# Designing a nanobody against a HEPN domain-containing protein

Target, a HEPN domain-containing protein: MKHEPESEARRWLLQAKHDLDDANFSSEGERFNLACFLSQQAAEKALKAYLMANKKEPWGHSVAELCEMASLKDSDFRNIKKRAATLDIYYIPTRYPNGLPGGIPSEAYLKEDAQRALSICNEVIDLVEKKIGIVKI

Starting nanobody, numbered sequentially along the chain: EVQLVESGGGLVQAGGSLRLSCVASGIDVSDYPLAWYRQPPGNERDWVATILDTRTLYADSVKGRFTVSRDNAKNTLYLQMNSLEPEDTATYYCWDFVNVIWGQGTLVTVSS

Folding the sequences together gives this model.
């Protein structure tokens, strides 16, 4: 059903944008650990939106793996994978480990880490929006 | 094909030093995101350090004792371990964030 995949893609993308807004707010408030974590979450959800829009069932929490899945459809995702994959260092397992090693303890993060994470997250979201078009959601 | 091969492990006395190597092939380690993890006997893998294009991050348990560096000419990541403690006994692994690949590991044993 065309509306269900597009509706799911829109939901994931809206969630990604909300997480990005929260990441920016957290960084401005000097909550750099939260900004980094939310940047990983936002990028994960954006990539899931892309995969849903392309009628693929996304799985897992790894930005690296989701980028790889997306790159099978569009090589532009391969071009950002090297930078985007580093967001996974901020992933915090919540309930179901996805096979990634445990994340970095949050107290190690600096402002520069948050700025880097936000920049990468924006690159991922911008690419996803370009490829699926905001009006199509 | 990407491969990571760790070496330099062995038996060392507490307070001693050891340098581990992770030789990469299929990638260029310069500004490449890599990490060191360790698995103590009977335990899960624990994060040790991550080297990014902008900085290196360390677990609190190793901060000030361990140093990560690159040798771009040899395509190698190093872990310099100083002031070793028995709690540092583990198999040490190199991790590639981009390809989601582990090395084979190298065993470090720290005796009292």
């Amino acid at each position: 059903m065309k509306h269900e995949p597009e509706s799911e893609a829109r939901r994931w993308l809206l969630q990604a944008k909300h997480d990005l807004d929260d990441a920016n707010f957290s960084s401005e408030g000097e909550r750099f650990n939260l900004a980094c974590f939310l940047s990983q979450q936002a990028a994960e959800k954006a990539l899931k939106a892309y995969l849903m829009a392309n009628k693929k069932e996304p799985w897992g929490h790894s930005v690296a793996e989701l980028c790889e899945m997306a790159s099978l459809k569009d090589s532009d995702f391969r071009n950002i994978k090297k930078r985007a994959a580093t967001l996974d260092i901020y992933y915090i397992p919540t309930r179901y480990p996805n096979g990634l090693p445990g994340g970095i303890p949050s107290e190690a993060y600096l402002k520069e880490d948050a700025q880097r994470a936000l920049s990468i997250c924006n690159e991922v979201i911008d690419l996803v929006e370009k490829k699926i078009g905001i009006v199509k959601i | 094909e990407v491969q990571l091969v760790e070496s330099g492990g062995g038996l060392v006395q507490a307070g001693g030093s050891l340098r581990l190597s992770c030789v990469a092939s299929g990638i260029d380690v310069s500004d490449y995101p890599l990490a060191w993890y360790r698995q103590p006997p009977g335990n899960e893998r624990d994060w040790v350090a991550t080297i990014l294009d902008t900085r290196t991050l360390y677990a609190d348990s190793v901060k000030g004792r361990f140093t990560v560096s690159r040798d771009n000419a040899k395509n190698t990541l190093y872990l310099q371990m100083n002031s070793l403690e028995p709690e540092d006994t583990a198999t040490y692994y190199c991790w590639d964030f981009v390809n989601v690949i582990w090395g084979q590991g190298t065993l470090v044993t720290v005796s009292s």

All structures and outcomes here are computed predictions, and none has been checked by experiment.

## The binding loops and the target's charged side chains

Variant 1 carries the binder mutations D53E and V98M. In CDR2, D53 forms a salt bridge with target R116. In CDR3, V98 rests against target K81, K82 and A85, and its backbone hydrogen-bonds to K81. What happens when both side chains grow longer?

Result: The calculation strongly disfavors the pair, and the starting design remains the parent sequence. No reliable pose emerges. Charge and hydrophobicity are preserved, so length or shape may be the problem, at either position.

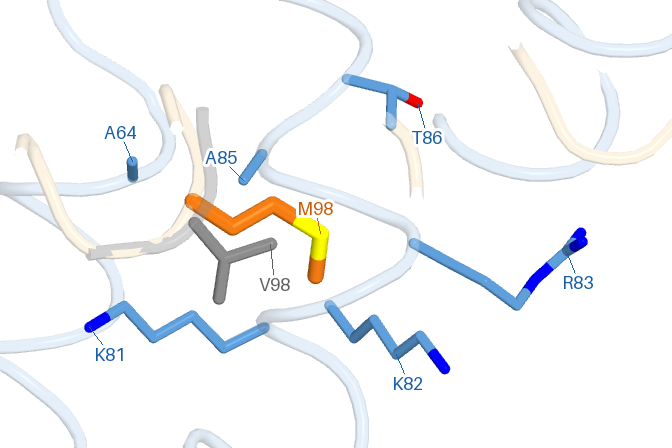
V98M laid onto the parent's pose near target K81, K82 and A85, with the old side chain gray, the new one orange and target residues blue. Dashes in these pictures mark polar contacts in a single prediction; only those that persist from model to model count as bonds in the text.

Variant 2 combines D31S in CDR1 with R55Y in CDR2. Binder D31 only grazes target K82, while R55 lies against target L110 and D113 and forms a salt bridge with the latter. What follows from making both positions neutral?

Result: This variant is also strongly disfavored, and the binder cannot be placed with confidence. Tyrosine cannot replace the charge pairing with target D113, a plausible cause, although D31S may contribute.

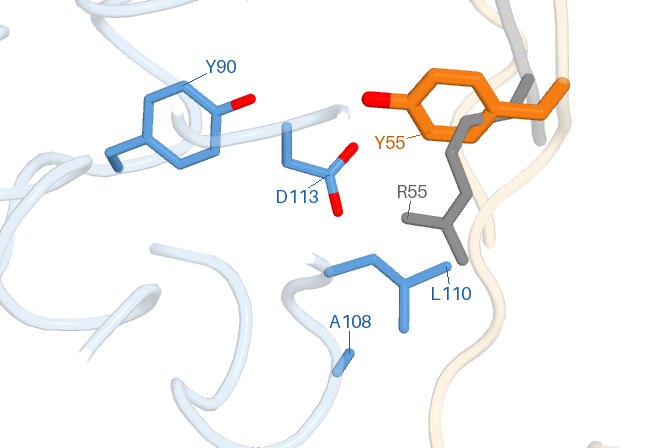
R55Y laid onto the parent's pose beside target Y90, A108, L110 and D113.

Variant 3 makes R55N alone, putting a short, neutral amide where arginine reaches target L110 and D113. How does it compare with the parent sequence?

Result: It is disfavored by a wide margin, again without a dependable pose. This time the effect belongs to position 55, which probably needs arginine's positive charge, its reach, or both.

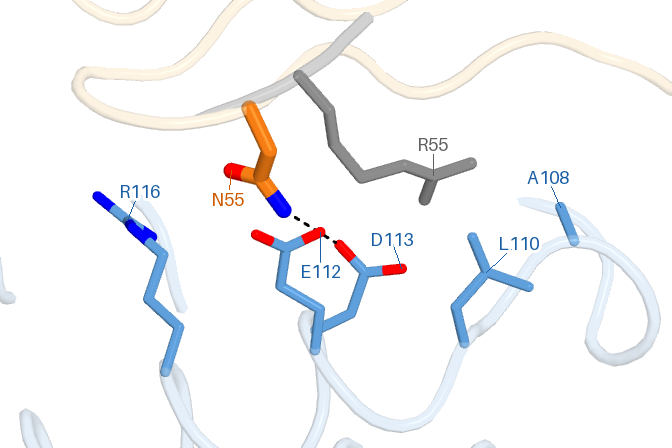
R55N with target A108, L110, D113 and R116.

Variant 4 introduces D53S and L57S in CDR2. Binder D53 pairs with target R116, and L57 leans on target Y109. What do small polar side chains do here?

Result: The calculation heavily disfavors them and settles on no convincing pose. Serine offers neither aspartate's charge nor leucine's nonpolar surface, and either loss could be responsible.

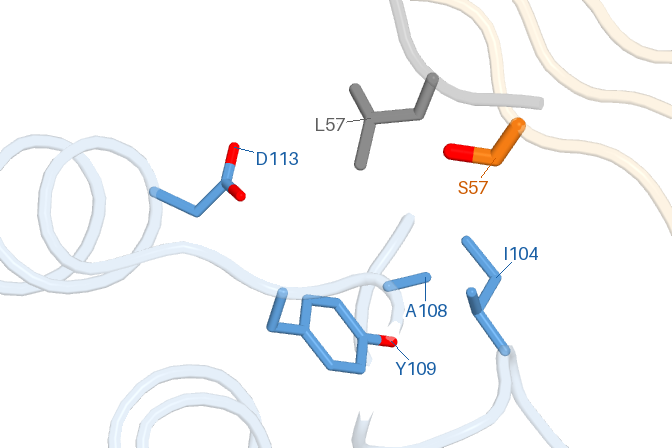
L57S with target I104, A108, Y109 and D113.

Variant 5 joins P33E to D53E. Binder P33, in CDR1, sits against target K82 and T86, while D53 is the partner of target R116. How do glutamates fare beside these basic residues?

Result: The variant is disfavored, though less severely than the preceding ones, and its pose is uncertain. Nearby opposite charges apparently do not suffice. Proline may help shape CDR1, or glutamate may be too long at 53, but the effects cannot be separated.

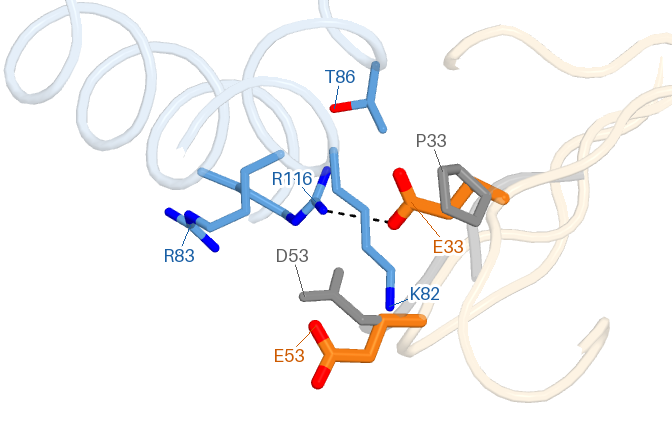
P33E and D53E with target K82, R83, T86 and R116.

## The surface around target I89 and the CDR3 edge

Variant 6 makes T50I and L52W in CDR2. Binder T50 touches target I89, and L52 touches both T86 and I89. What is the effect of larger hydrophobic side chains?

Result: The calculation favors this variant, which becomes the parent sequence. The pose shifts, with I50 against target I89 and I92, and W52 against I89. Binder W47 also gains target I92, and binder F97 gains target D88. Fuller coverage of the nonpolar patch is the likely benefit, though this comparison cannot divide the credit between the mutations.

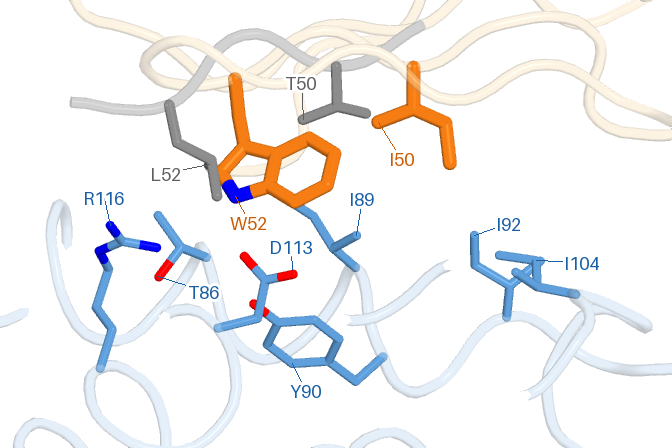
T50I and L52W with target T86, I89, I92 and I104.

Variant 7 makes V98A in CDR3, where the valine now contacts target K82 and A85. What does trimming it to a methyl group do?

Result: The mutation is disfavored, so valine stays. In a shifted pose, A98 meets target D88 and makes a backbone hydrogen bond to target S62. Binder D31 and F97 pick up target K82 and P101, respectively, but framework W47 loses target I92 and I104. Valine may hold the binder in a position that suits the rest of the interface.

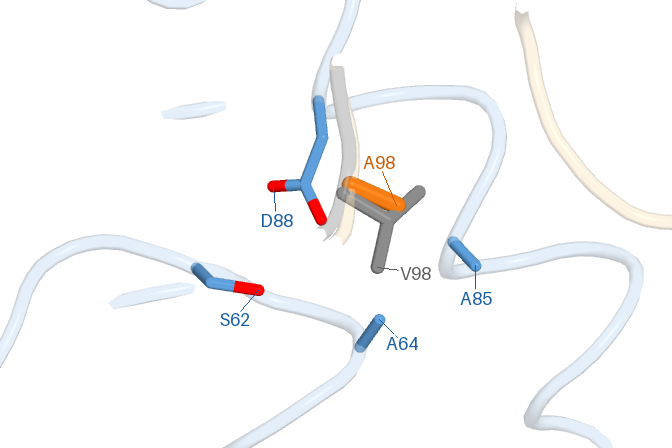
V98A near target S62, A85 and D88, with the parent laid onto the variant's pose.

Variant 8 makes V100T, also in CDR3. Binder V100 lies against target E65. Does exchanging a methyl group for a hydroxyl matter?

Result: Threonine is favored by the calculation and joins the parent sequence. It still lies against target E65, so the contacts do not explain the gain. A polar group of similar shape may simply be a better neighbor for a carboxylate.

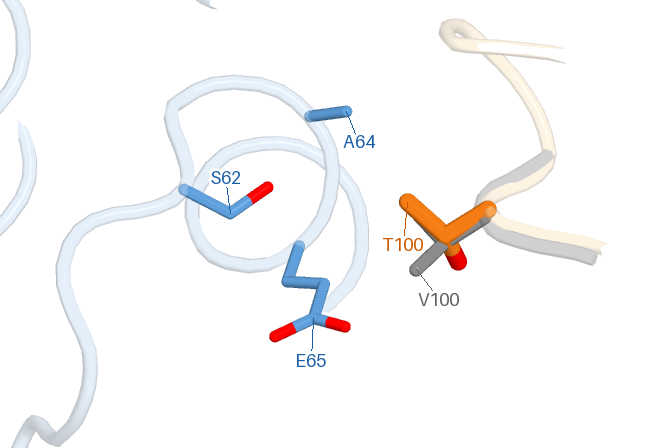
V100T with target S62, A64 and E65.

Variant 9 makes L57F in CDR2. In the current parent, binder L57 rests on I104 in a target loop. How does an aromatic ring fare there?

Result: The calculation favors L57F, and it is carried forward. F57 keeps target I104 and adds A108, suggesting that the broader ring covers this nonpolar surface better. Elsewhere, binder P33 gains target I89 and W47 gains target G103. Framework D60 also comes near target E107, a potential repulsion that does not cancel the benefit.

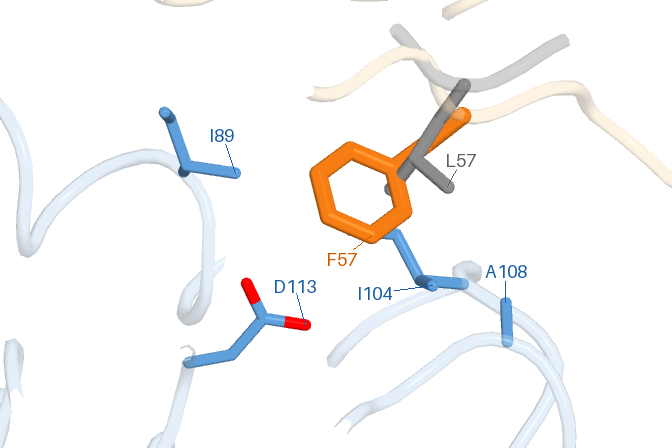
L57F with target I89, I104, A108 and D113.

## The helical face from target K81 to R116

Variant 10 combines W52L with Y58I in CDR2. Binder W52 now spans target T86, I89 and R116, whereas Y58 only brushes target P105. What happens when both aromatic residues become aliphatic?

Result: The pair is strongly disfavored. L52 retains target T86 and I89 but misses R116, and I58 makes no lasting contact. Binder V98 gains target K81, yet CDR1 loosens: D31 loses a salt bridge to target K82, Y32 leaves that lysine, and P33 leaves target I89. Either mutation could be involved.

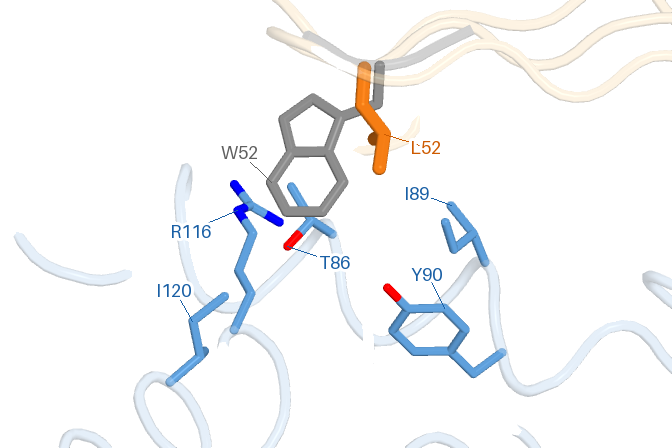
W52L with target T86, I89, Y90, R116 and I120.

Variant 11 makes W52L alone, keeping Y58 while replacing the ring that meets target T86, I89 and R116. What does this single reversion do?

Result: It too is strongly disfavored by the calculation. L52 again misses target R116, V98 gains target K81, and the same CDR1 contacts disappear. Y58I is therefore not needed for these losses. Tryptophan's broad ring, well suited to lying against arginine, probably also helps position CDR1.

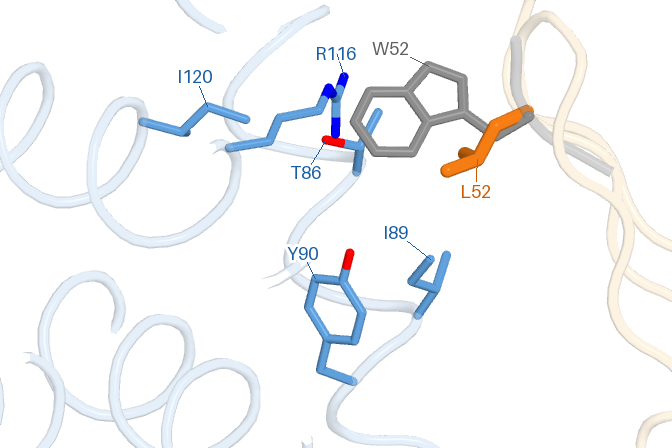
The single mutation W52L near target T86, I89 and R116.

Variant 12 makes V98K. Binder V98 sits against target K82 and A85, with a backbone hydrogen bond to K81. How does a long, positively charged side chain compare?

Result: Lysine is sharply disfavored and yields no trustworthy pose. Repulsion from target K81 and K82 is a reasonable explanation. Together with V98A, and less directly V98M, this suggests a site suited to a compact, branched, nonpolar residue.

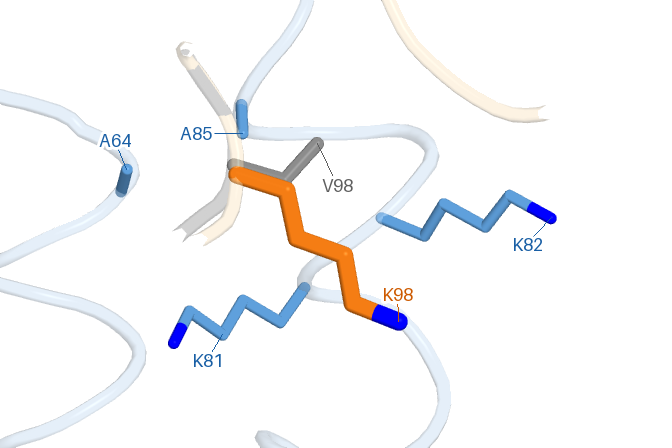
V98K laid onto the parent's pose beside target A64, K81, K82 and A85.

Variant 13 makes D31Y in CDR1. In this parent, binder D31 lies against target K82 and forms a salt bridge with it. What comes of trading the acid for an aromatic ring?

Result: The calculation strongly disfavors the trade and leaves the pose unresolved. Loss of the charge pair is a likely cause, though tyrosine's bulk could also interfere. A contact that is marginal in the starting design appears to matter in this one.

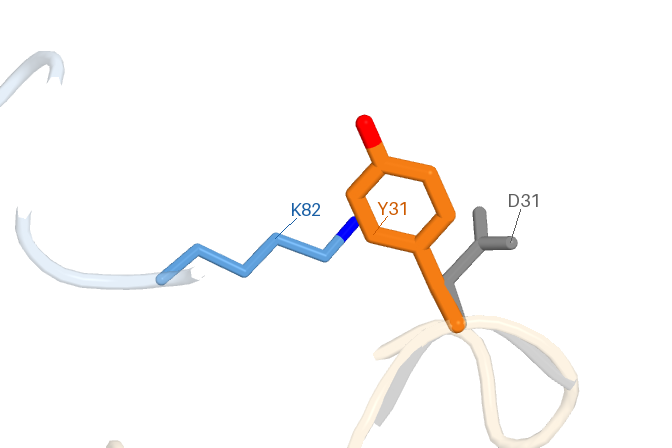
D31Y laid onto the parent's pose next to target K82.

Variant 14 makes R55G. Binder R55 contacts target L110, forms a salt bridge with D113 and now also hydrogen-bonds to the backbone of A108. What happens without its side chain?

Result: Glycine is heavily disfavored. The pose shifts, G55 has no stable partner, and binder W47 loses target G103. Binder D60 moves away from target E107, but any relief is insufficient. As R55N also suggests, arginine seems to anchor this region through its length and charge.

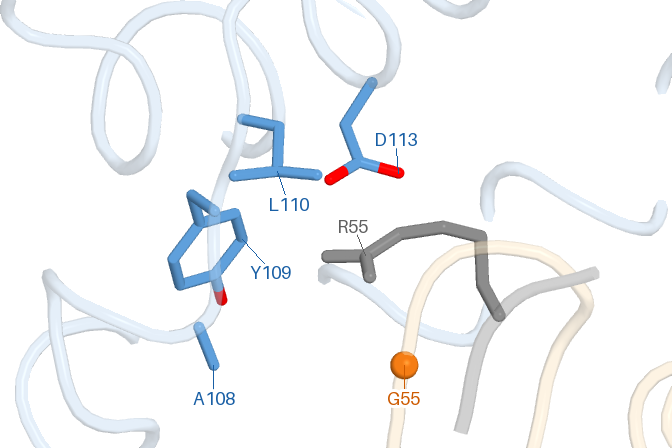
R55G with target A108, Y109, L110 and D113.

Variant 15 makes W52L and F57L, restoring both original leucines. Binder W52 covers target T86, I89 and R116, while F57 covers target I104 and A108. How do the leucines fare alongside I50 and T100?

Result: The double reversion is strongly disfavored, and the parent sequence stands. L52 touches target T86 and R116 but not I89, and L57 only skims I104 and A108. Binder P33 trades target I89 for K82, and W47 loses target I92 and G103. Binder Y37 gains target P101 and D53 forms a salt bridge with target R83, but these apparently cannot offset the thinner hydrophobic packing.

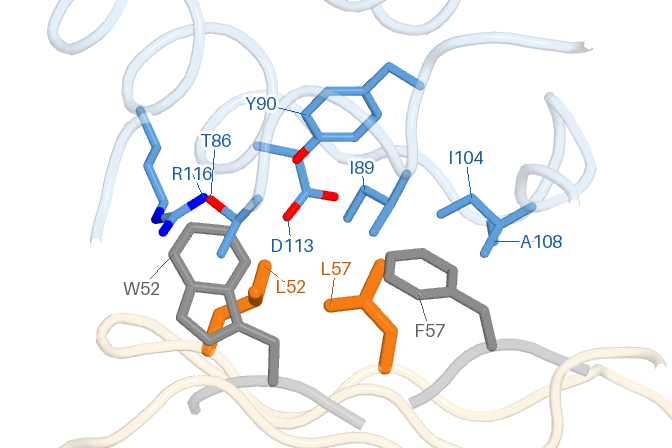
W52L and F57L with target T86, I89, I104, A108 and R116.

## The whole interface

The best design is variant 9, which carries T50I, L52W, L57F and V100T. The calculation strongly favors it over the starting nanobody and predicts its interface with confidence.

Final sequence: EVQLVESGGGLVQAGGSLRLSCVASGIDVSDYPLAWYRQPPGNERDWVAIIWDTRTFYADSVKGRFTVSRDNAKNTLYLQMNSLEPEDTATYYCWDFVNTIWGQGTLVTVSS

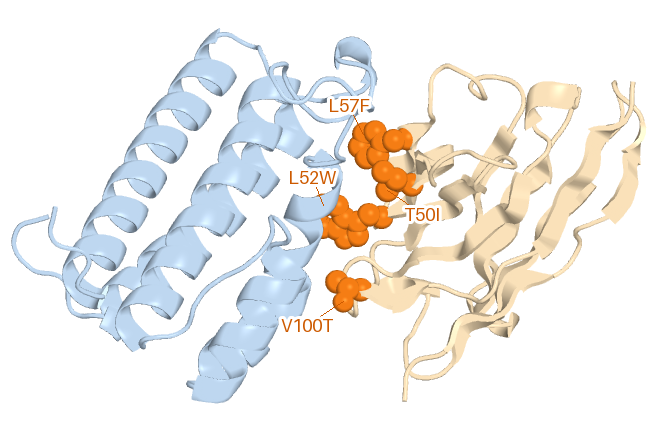
The final complex, with the target pale blue, the binder pale orange and the side chains that differ from the start as orange spheres.

The predictions favor a binder that covers the target's nonpolar patch at I89, I92 and I104 with large hydrophobic side chains. Single mutations support aromatic W52 and F57 over leucine. Binder I50 and W47 share this patch, although their individual contributions are untested.

Around that center, the predictions favor complementary charges: binder R55 against target D113, and binder D31 against target K82. Binder D53 against target R116 fits the pattern, but it is never mutated alone. In CDR3, the preferred residues are compact valine at 98 and polar threonine at 100, beside target E65.

The changes to avoid, by these predictions, are shrinking the aromatic residues at 52 and 57, replacing R55 or D31 with neutral residues, and either trimming V98 or giving it a positive charge beside the target's lysines.